Biochemist: The target is a TusA family sulfurtransferase from Sphingobium sp.

Target sequence: MTGVVPSSEDGTPVTVVDARGMRCPWPVLRAAKALREHQAVLIHTDDPRAEVELQALAQERAWAFTVRADGVFFVSRD

Starting nanobody, numbered sequentially along the chain: QVQLQESGGGLVQAGGSLRLSCAASGSTSSFFTMGWYRQAPGKQREFVAISIGTLLFYAGSVKGRFTISRDNAKNTVYLQMNSLEPEDTAVYYCNVDWDDLDYWGQGTQVTVSA

Predicted structure:
């Protein structure tokens, strides 16, 4: 089964971006591309640089950024 | 439809410099992602440098030697390559991303001799 989407805090559907096994720039690139089509994404990554890079992307775009767990990040366009 | 034209490749001695250019035509909008990849014979295509919005990313092997920049008025992305090494020999490809479509250039050869 594919397509299971973890709910956001208020039940809003969240697109999952699985970038585990990927290194710079792929976690950030895939998150950014997904955010063009979706208001919020949940990114899974095991690249230790990804948190800082995703936070920088969100800051540049004035998007919300939250650490949900080790290697799991939430980014939303509002 | 977006078309990409790379230029600036060639043969250079180790330690030398080259500046690659990639001009995009067929769109008046700025691209969200513009970047450079390379492929040496018998190897997989690898990331070199990419601009995602205003964020710049570099492969570890080129950090400090290569600089990506863009001129949005000309829809052109550049790669300044300094302190070239023979291991930089490859075909360099321009890539832009526009609205769910990846566009690739035809490639330009860079050859660095010892």
């Amino acid at each position: 089964m594919t397509g299971v989407v973890p709910s956001s805090e208020d039940g809003t559907p969240v697109t999952v971006v699985d970038a585990r096994g990927m290194r710079c720039p792929w976690p950030v690139l895939r998150a950014a591309k997904a955010l063009r089509e979706h208001q919020a994404v949940l990114i899974h990554t095991d690249d230790p640089r990804a948190e800082v890079e995703l936070q920088a992307l969100a800051q540049e775009r004035a998007w919300a950024f939250t650490v949900r767990a080790d290697g799991v990040f939430f980014v939303s366009r509002d | 439809q977006v078309q990409l034209q790379e230029s600036g490749g060639g043969l250079v001695q180790a330690g030398g410099s080259l500046r690659l250019s990639c001009a995009a035509s067929g769109s008046t909008s700025s691209f969200f992602t513009m970047g450079w990849y390379r492929q040496a014979p018998g190897k997989q295509r690898e990331f070199v440098a990419i601009s995602i919005g205003t964020l710049l990313f570099y492969a570890g092997s080129v950090k400090g030697r290569f600089t990506i920049s863009r001129d949005n008025a000309k829809n052109t992305v550049y790669l300044q390559m300094n302190s070239l090494e023979p291991e930089d020999t490859a075909v360099y490809y321009c890539n832009v991303d526009w609205d769910d479509l990846d566009y690739w250039g035809q490639g330009t050869q860079v050859t660095v001799s010892a």

All structures and binding effects here are computed, not measured.

The first round is T33I. What does the binder's Thr33 touch, and what happens?

Structural biologist: It sits in CDR1, against target Leu29. The substitution is predicted to improve binding and becomes the current lead. Isoleucine also reaches target Ala32 and Lys33, so a larger, nonpolar side chain probably covers this helix better.

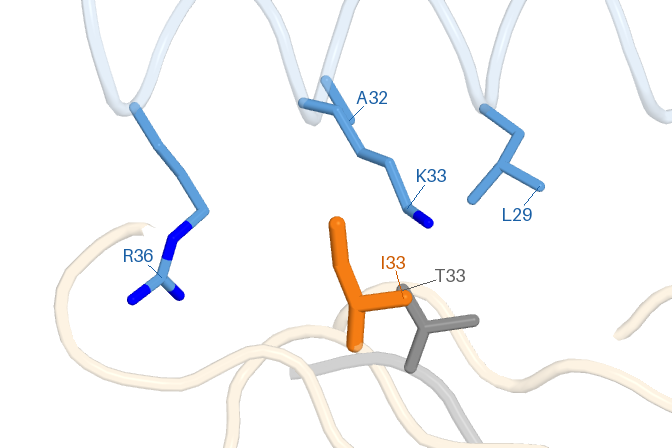
T33I beside target Leu29, Ala32, Lys33 and Arg36, with the old side chain gray, the new orange and the target's residues blue. Only one of the repeated predictions is pictured each time, with dashes for its possible hydrogen bonds; only those that persist from model to model count as bonds in the text.

Biochemist: What about I52V+F57R, in CDR2?

Structural biologist: Ile52 touches target Val28 and Leu29; Phe57 covers target Pro25, Val28 and Glu53. Computed binding goes down sharply, and no reliable complex emerges. Lost hydrophobic contact is plausible, but either substitution could be responsible.

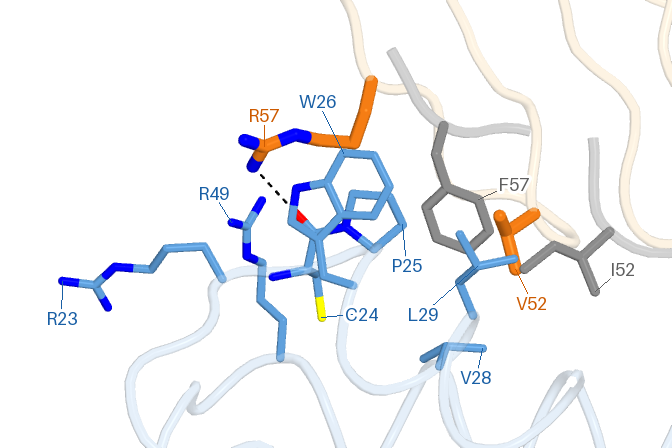
I52V+F57R near target Pro25, Val28 and Leu29.

Biochemist: And I33R+G53Q?

Structural biologist: Ile33 lies against target Leu29, Ala32 and Lys33, while CDR2's Gly53 grazes target Glu60. Predicted binding is greatly reduced. The binder's placement is uncertain, so a poor fit of charged arginine beside target Lys33 is only a guess.

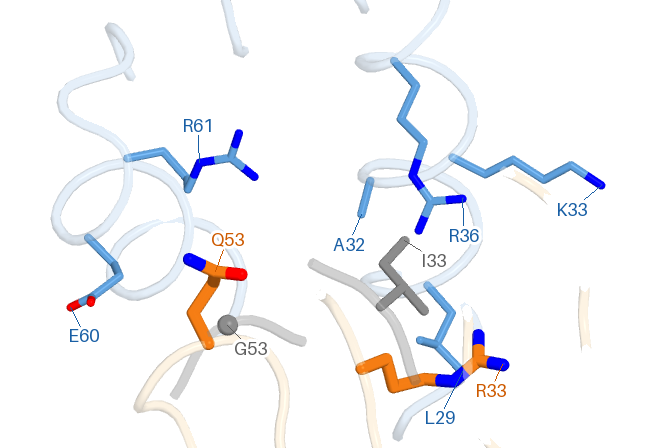
I33R+G53Q near target Leu29, Lys33 and Glu60.

Biochemist: How does F32L+L55E fare?

Structural biologist: CDR1's Phe32 meets target Arg61, and CDR2's Leu55 meets target Ala56 and Leu57. The pair is predicted to be very damaging. There is no dependable structure, though burying glutamate against nonpolar residues could be costly.

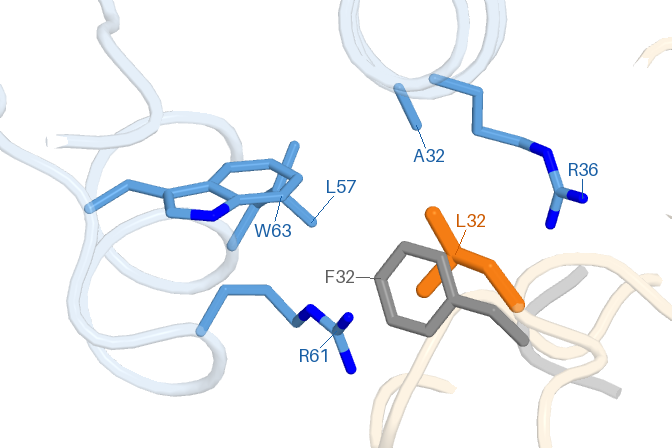
F32L, overlaid on the earlier design's pose, near target Arg36, Arg61 and Trp63.

Biochemist: Suppose the combination is F32L+F57R.

Structural biologist: That replaces the ring on target Arg61 and the ring on target Pro25, Val28 and Glu53. It is expected to reduce affinity. With no trustworthy arrangement to inspect, the two effects remain entangled.

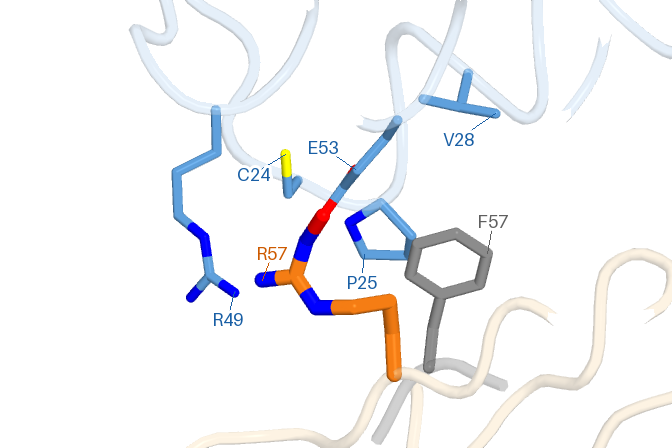
F57R near target Pro25, Val28 and Glu53.

Biochemist: What does G53H+T54H do?

Structural biologist: Gly53 only brushes target Glu60, but binder Thr54 hydrogen-bonds to it through backbone and side chain. Computed binding goes down. Both histidines contact Glu60, yet the backbone bond disappears, and binder Ile33 loses target Ala32. Two bulky rings may shift the loop.

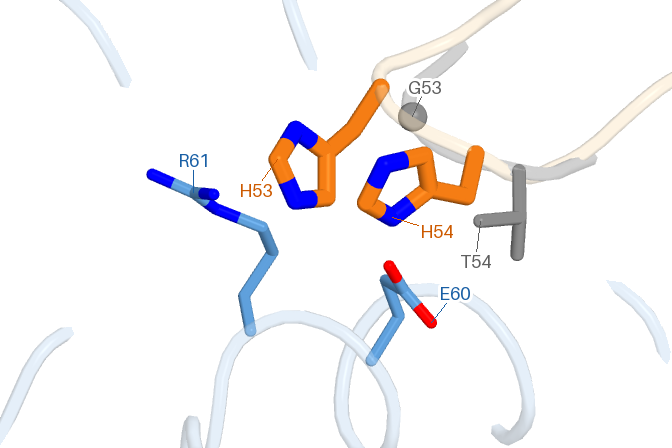
G53H+T54H beside target Glu60 and Arg61.

Biochemist: Next is T54K+D97Y.

Structural biologist: Thr54 holds target Glu60, while CDR3's Asp97 touches target Lys33 and forms a salt bridge with target Arg36. Predicted binding is greatly improved, making this the current lead. Lys54 keeps the backbone bond to Glu60, Tyr97 rests against Lys33 and Arg36, and binder Asp100 gains a backbone hydrogen bond with target Glu37. The ring may suit those long side chains, and lysine the nearby acid, but neither substitution can take sole credit.

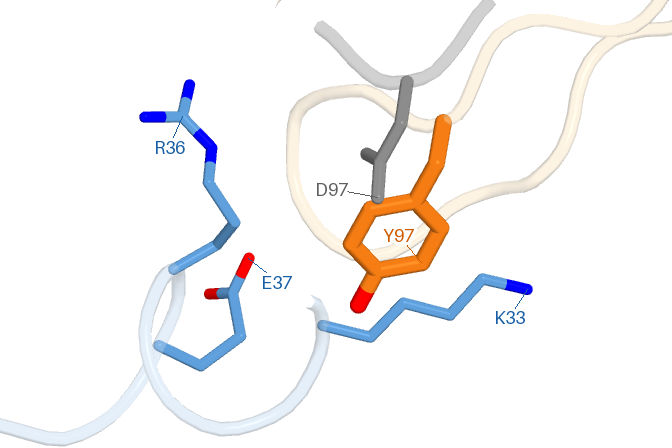
D97Y beside target Lys33, Arg36 and Glu37.

Biochemist: What follows from F57L+W98D?

Structural biologist: Phe57 now spans target Cys24, Pro25, Val28 and Glu53; CDR3's Trp98 hardly reaches target Arg36. The pair is predicted to impair binding. Leu57 loses Val28, while Asp98 stays peripheral. Leucine may underfill the patch, although losing tryptophan could also matter.

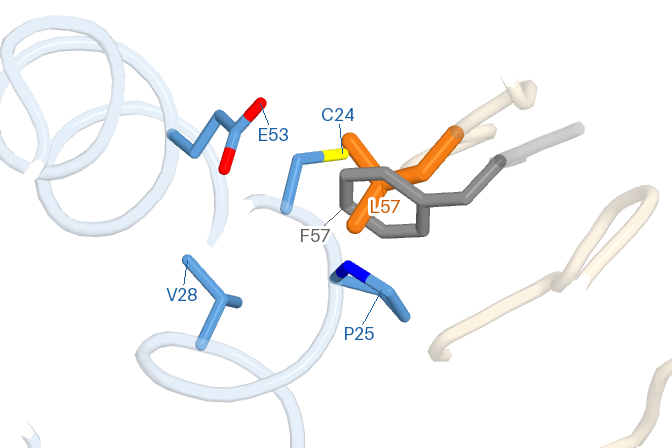
F57L beside target Cys24, Pro25, Val28 and Glu53.

Biochemist: And F57R alone, replacing the ring on that same patch?

Structural biologist: Computed binding goes down steeply. Arg57 forms a salt bridge with target Glu53, but loses target Pro25 and Val28 and approaches the target's positive Arg49. The new charge pair apparently cannot offset the repulsion and lost packing.

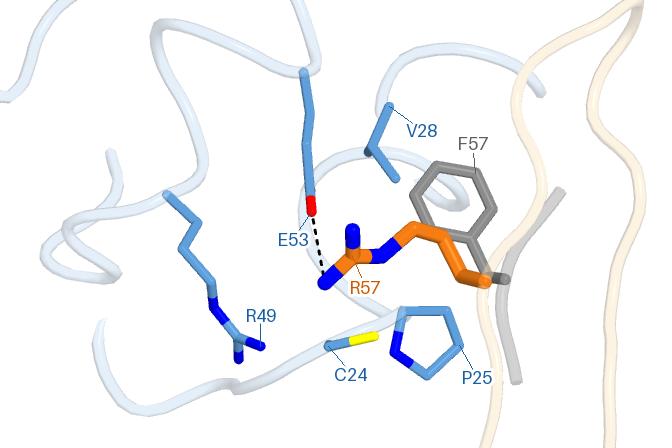
F57R with target Pro25, Val28, Arg49 and Glu53.

Biochemist: What about I33T?

Structural biologist: This restores threonine where isoleucine contacts target Leu29, Ala32 and Lys33. It is expected to reduce affinity greatly, and the binder no longer settles into a convincing position. As in the first round, the extra nonpolar surface seems important.

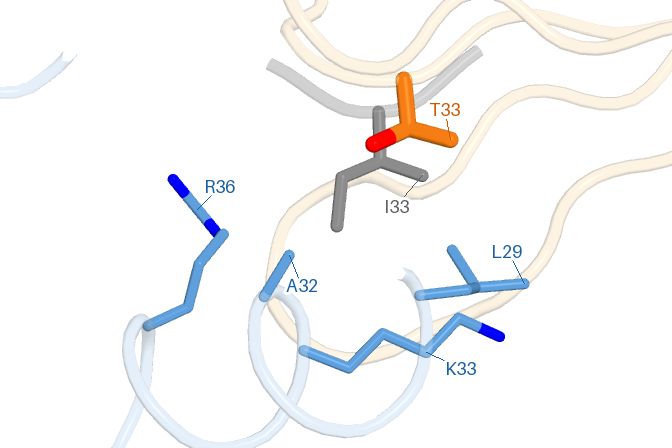
I33T near target Leu29, Ala32 and Lys33.

Biochemist: How does Y97W compare with the current lead?

Structural biologist: Tyr97 lies along target Lys33 and Arg36. With tryptophan, predicted binding is reduced. Only the Lys33 contact survives, suggesting that the larger ring fits this site less well.

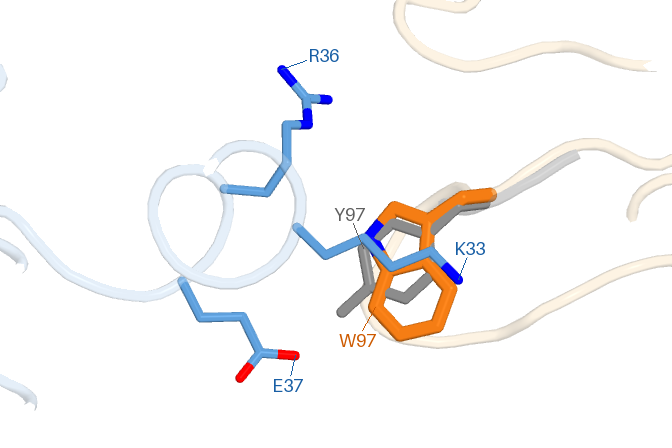
Y97W beside target Lys33, Arg36 and Glu37.

Biochemist: And I50V, in CDR2?

Structural biologist: Ile50 touches target Leu29. Valine is predicted to be tolerated, with no real change, so the current lead stays. It contacts target Pro25 instead, perhaps an even trade of nonpolar contacts.

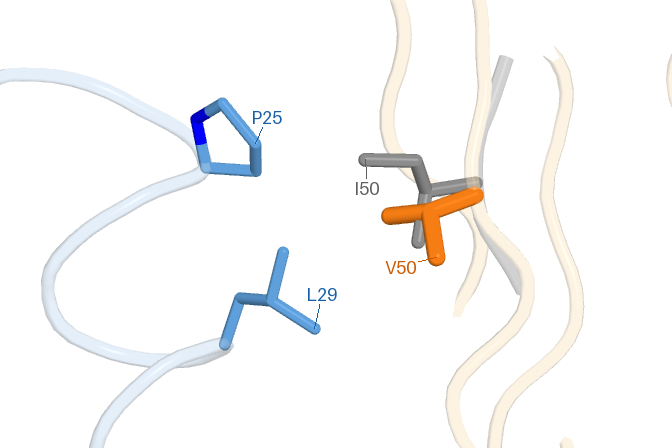
I50V with target Pro25 and Leu29.

Biochemist: What happens with G53L?

Structural biologist: Gly53 skims target Glu60. Predicted binding is essentially unchanged, and glycine is kept. Leucine reaches target Arg61, but binder Lys54 loses its backbone bond to Glu60, so gain and loss may cancel.

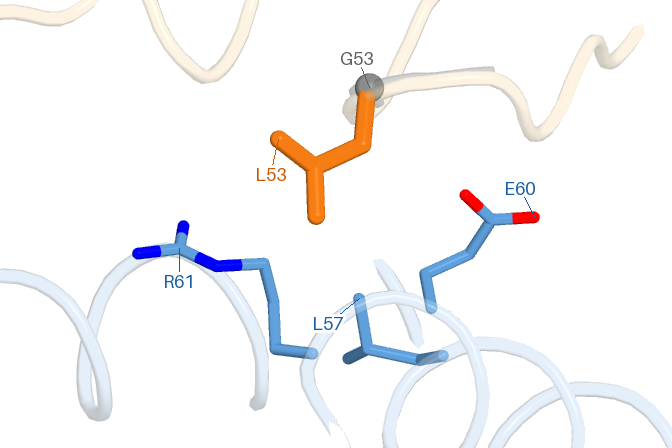
G53L near target Leu57, Glu60 and Arg61.

Biochemist: How about F32L+D100R?

Structural biologist: Phe32 now contacts target Arg36, Arg61 and Trp63. CDR3's Asp100 has its backbone bond with target Glu37, but the two negative charges sit close. The pair is expected to enhance affinity and becomes the current lead. Arg100 keeps that bond and adds a salt bridge to Glu37, which binder Tyr97 now hydrogen-bonds too. Leu32 retains Arg36 and Arg61. Turning repulsion into attraction is a likely reason, though the substitutions are not separated.

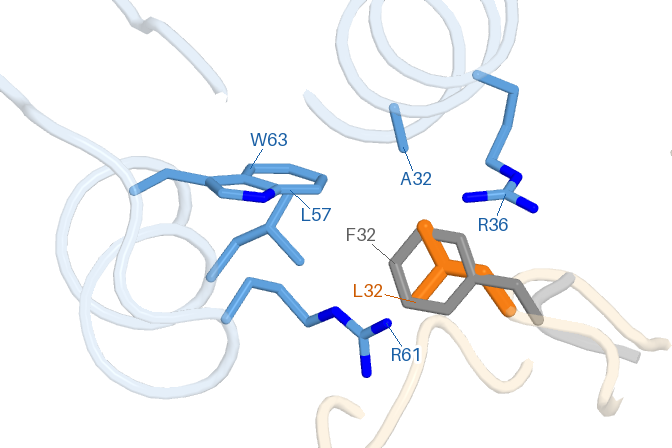
F32L with target Arg36, Arg61 and Trp63.

Biochemist: What does Y97R+R100S give?

Structural biologist: Both old residues bond to target Glu37, and Tyr97 also covers target Lys33 and Arg36. The change is predicted to impair binding severely. No credible complex results, but arginine might be repelled by those basic residues, and serine cannot form the salt bridge.

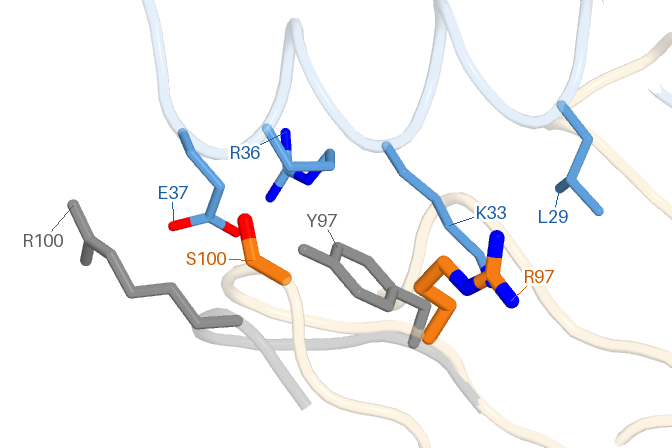
Y97R+R100S, overlaid on the earlier design's pose, near target Lys33, Arg36 and Glu37.

Biochemist: And L32A+I52L?

Structural biologist: Leu32 meets target Arg36 and Arg61; Ile52 nestles among target Val28, Leu29, Ala32 and Leu57. Computed binding goes far down. Ala32 scarcely reaches Arg36, Leu52 loses Val28, and binder Ile33 loses the target's Ala32. Shortening one side chain and rebranching the other probably loosens the fit.

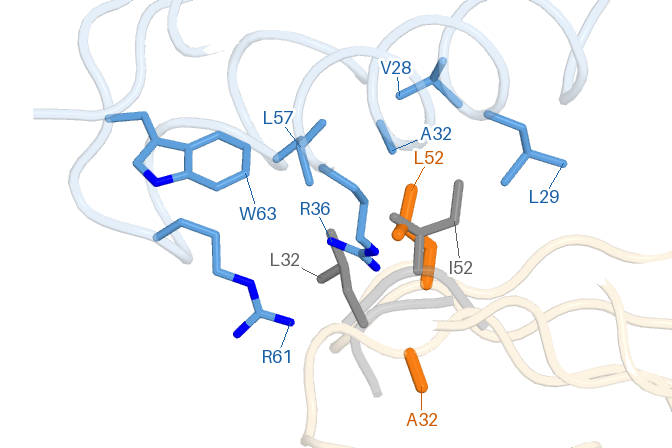
L32A+I52L with target Val28, Leu29, Arg36 and Arg61.

Biochemist: Which design comes out best overall?

Structural biologist: The one carrying F32L+T33I+T54K+D97Y+D100R. Its predicted binding is greatly improved over the start, and its interface is modelled with confidence.

Final sequence: QVQLQESGGGLVQAGGSLRLSCAASGSTSSFLIMGWYRQAPGKQREFVAISIGKLLFYAGSVKGRFTISRDNAKNTVYLQMNSLEPEDTAVYYCNVYWDRLDYWGQGTQVTVSA

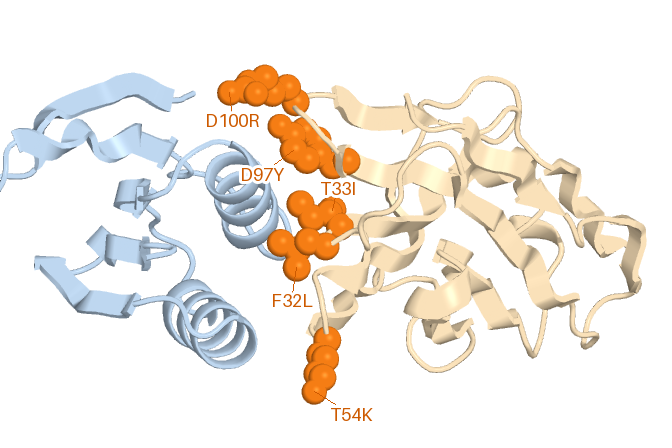
The final complex, with the target pale blue, the binder pale orange and side chains that differ from the start as orange spheres.

Biochemist: So what does this target want from a binder?

Structural biologist: The predictions favor a nonpolar center: binder Ile33 and Ile52 over target Leu29 and Ala32, Leu55 against target Leu57, and Phe57 across target Cys24, Pro25 and Val28. Single substitutions support Ile33 and Phe57 directly, and favor tyrosine over tryptophan at binder position 97, along target Lys33 and Arg36.

Around that center, they favor a backbone hydrogen bond from binder position 54 to target Glu60 and a positive side chain at 100 facing target Glu37, although both Lys54 and Arg100 arrive in paired substitutions. Binder position 50 tolerates valine, and 53 leucine.

They argue against threonine at 33 and arginine at 57, even with its salt bridge. Less certainly, since the evidence comes from pairs, they also discourage charge at 33 or 55, arginine at 97, and a side chain as small as alanine at 32.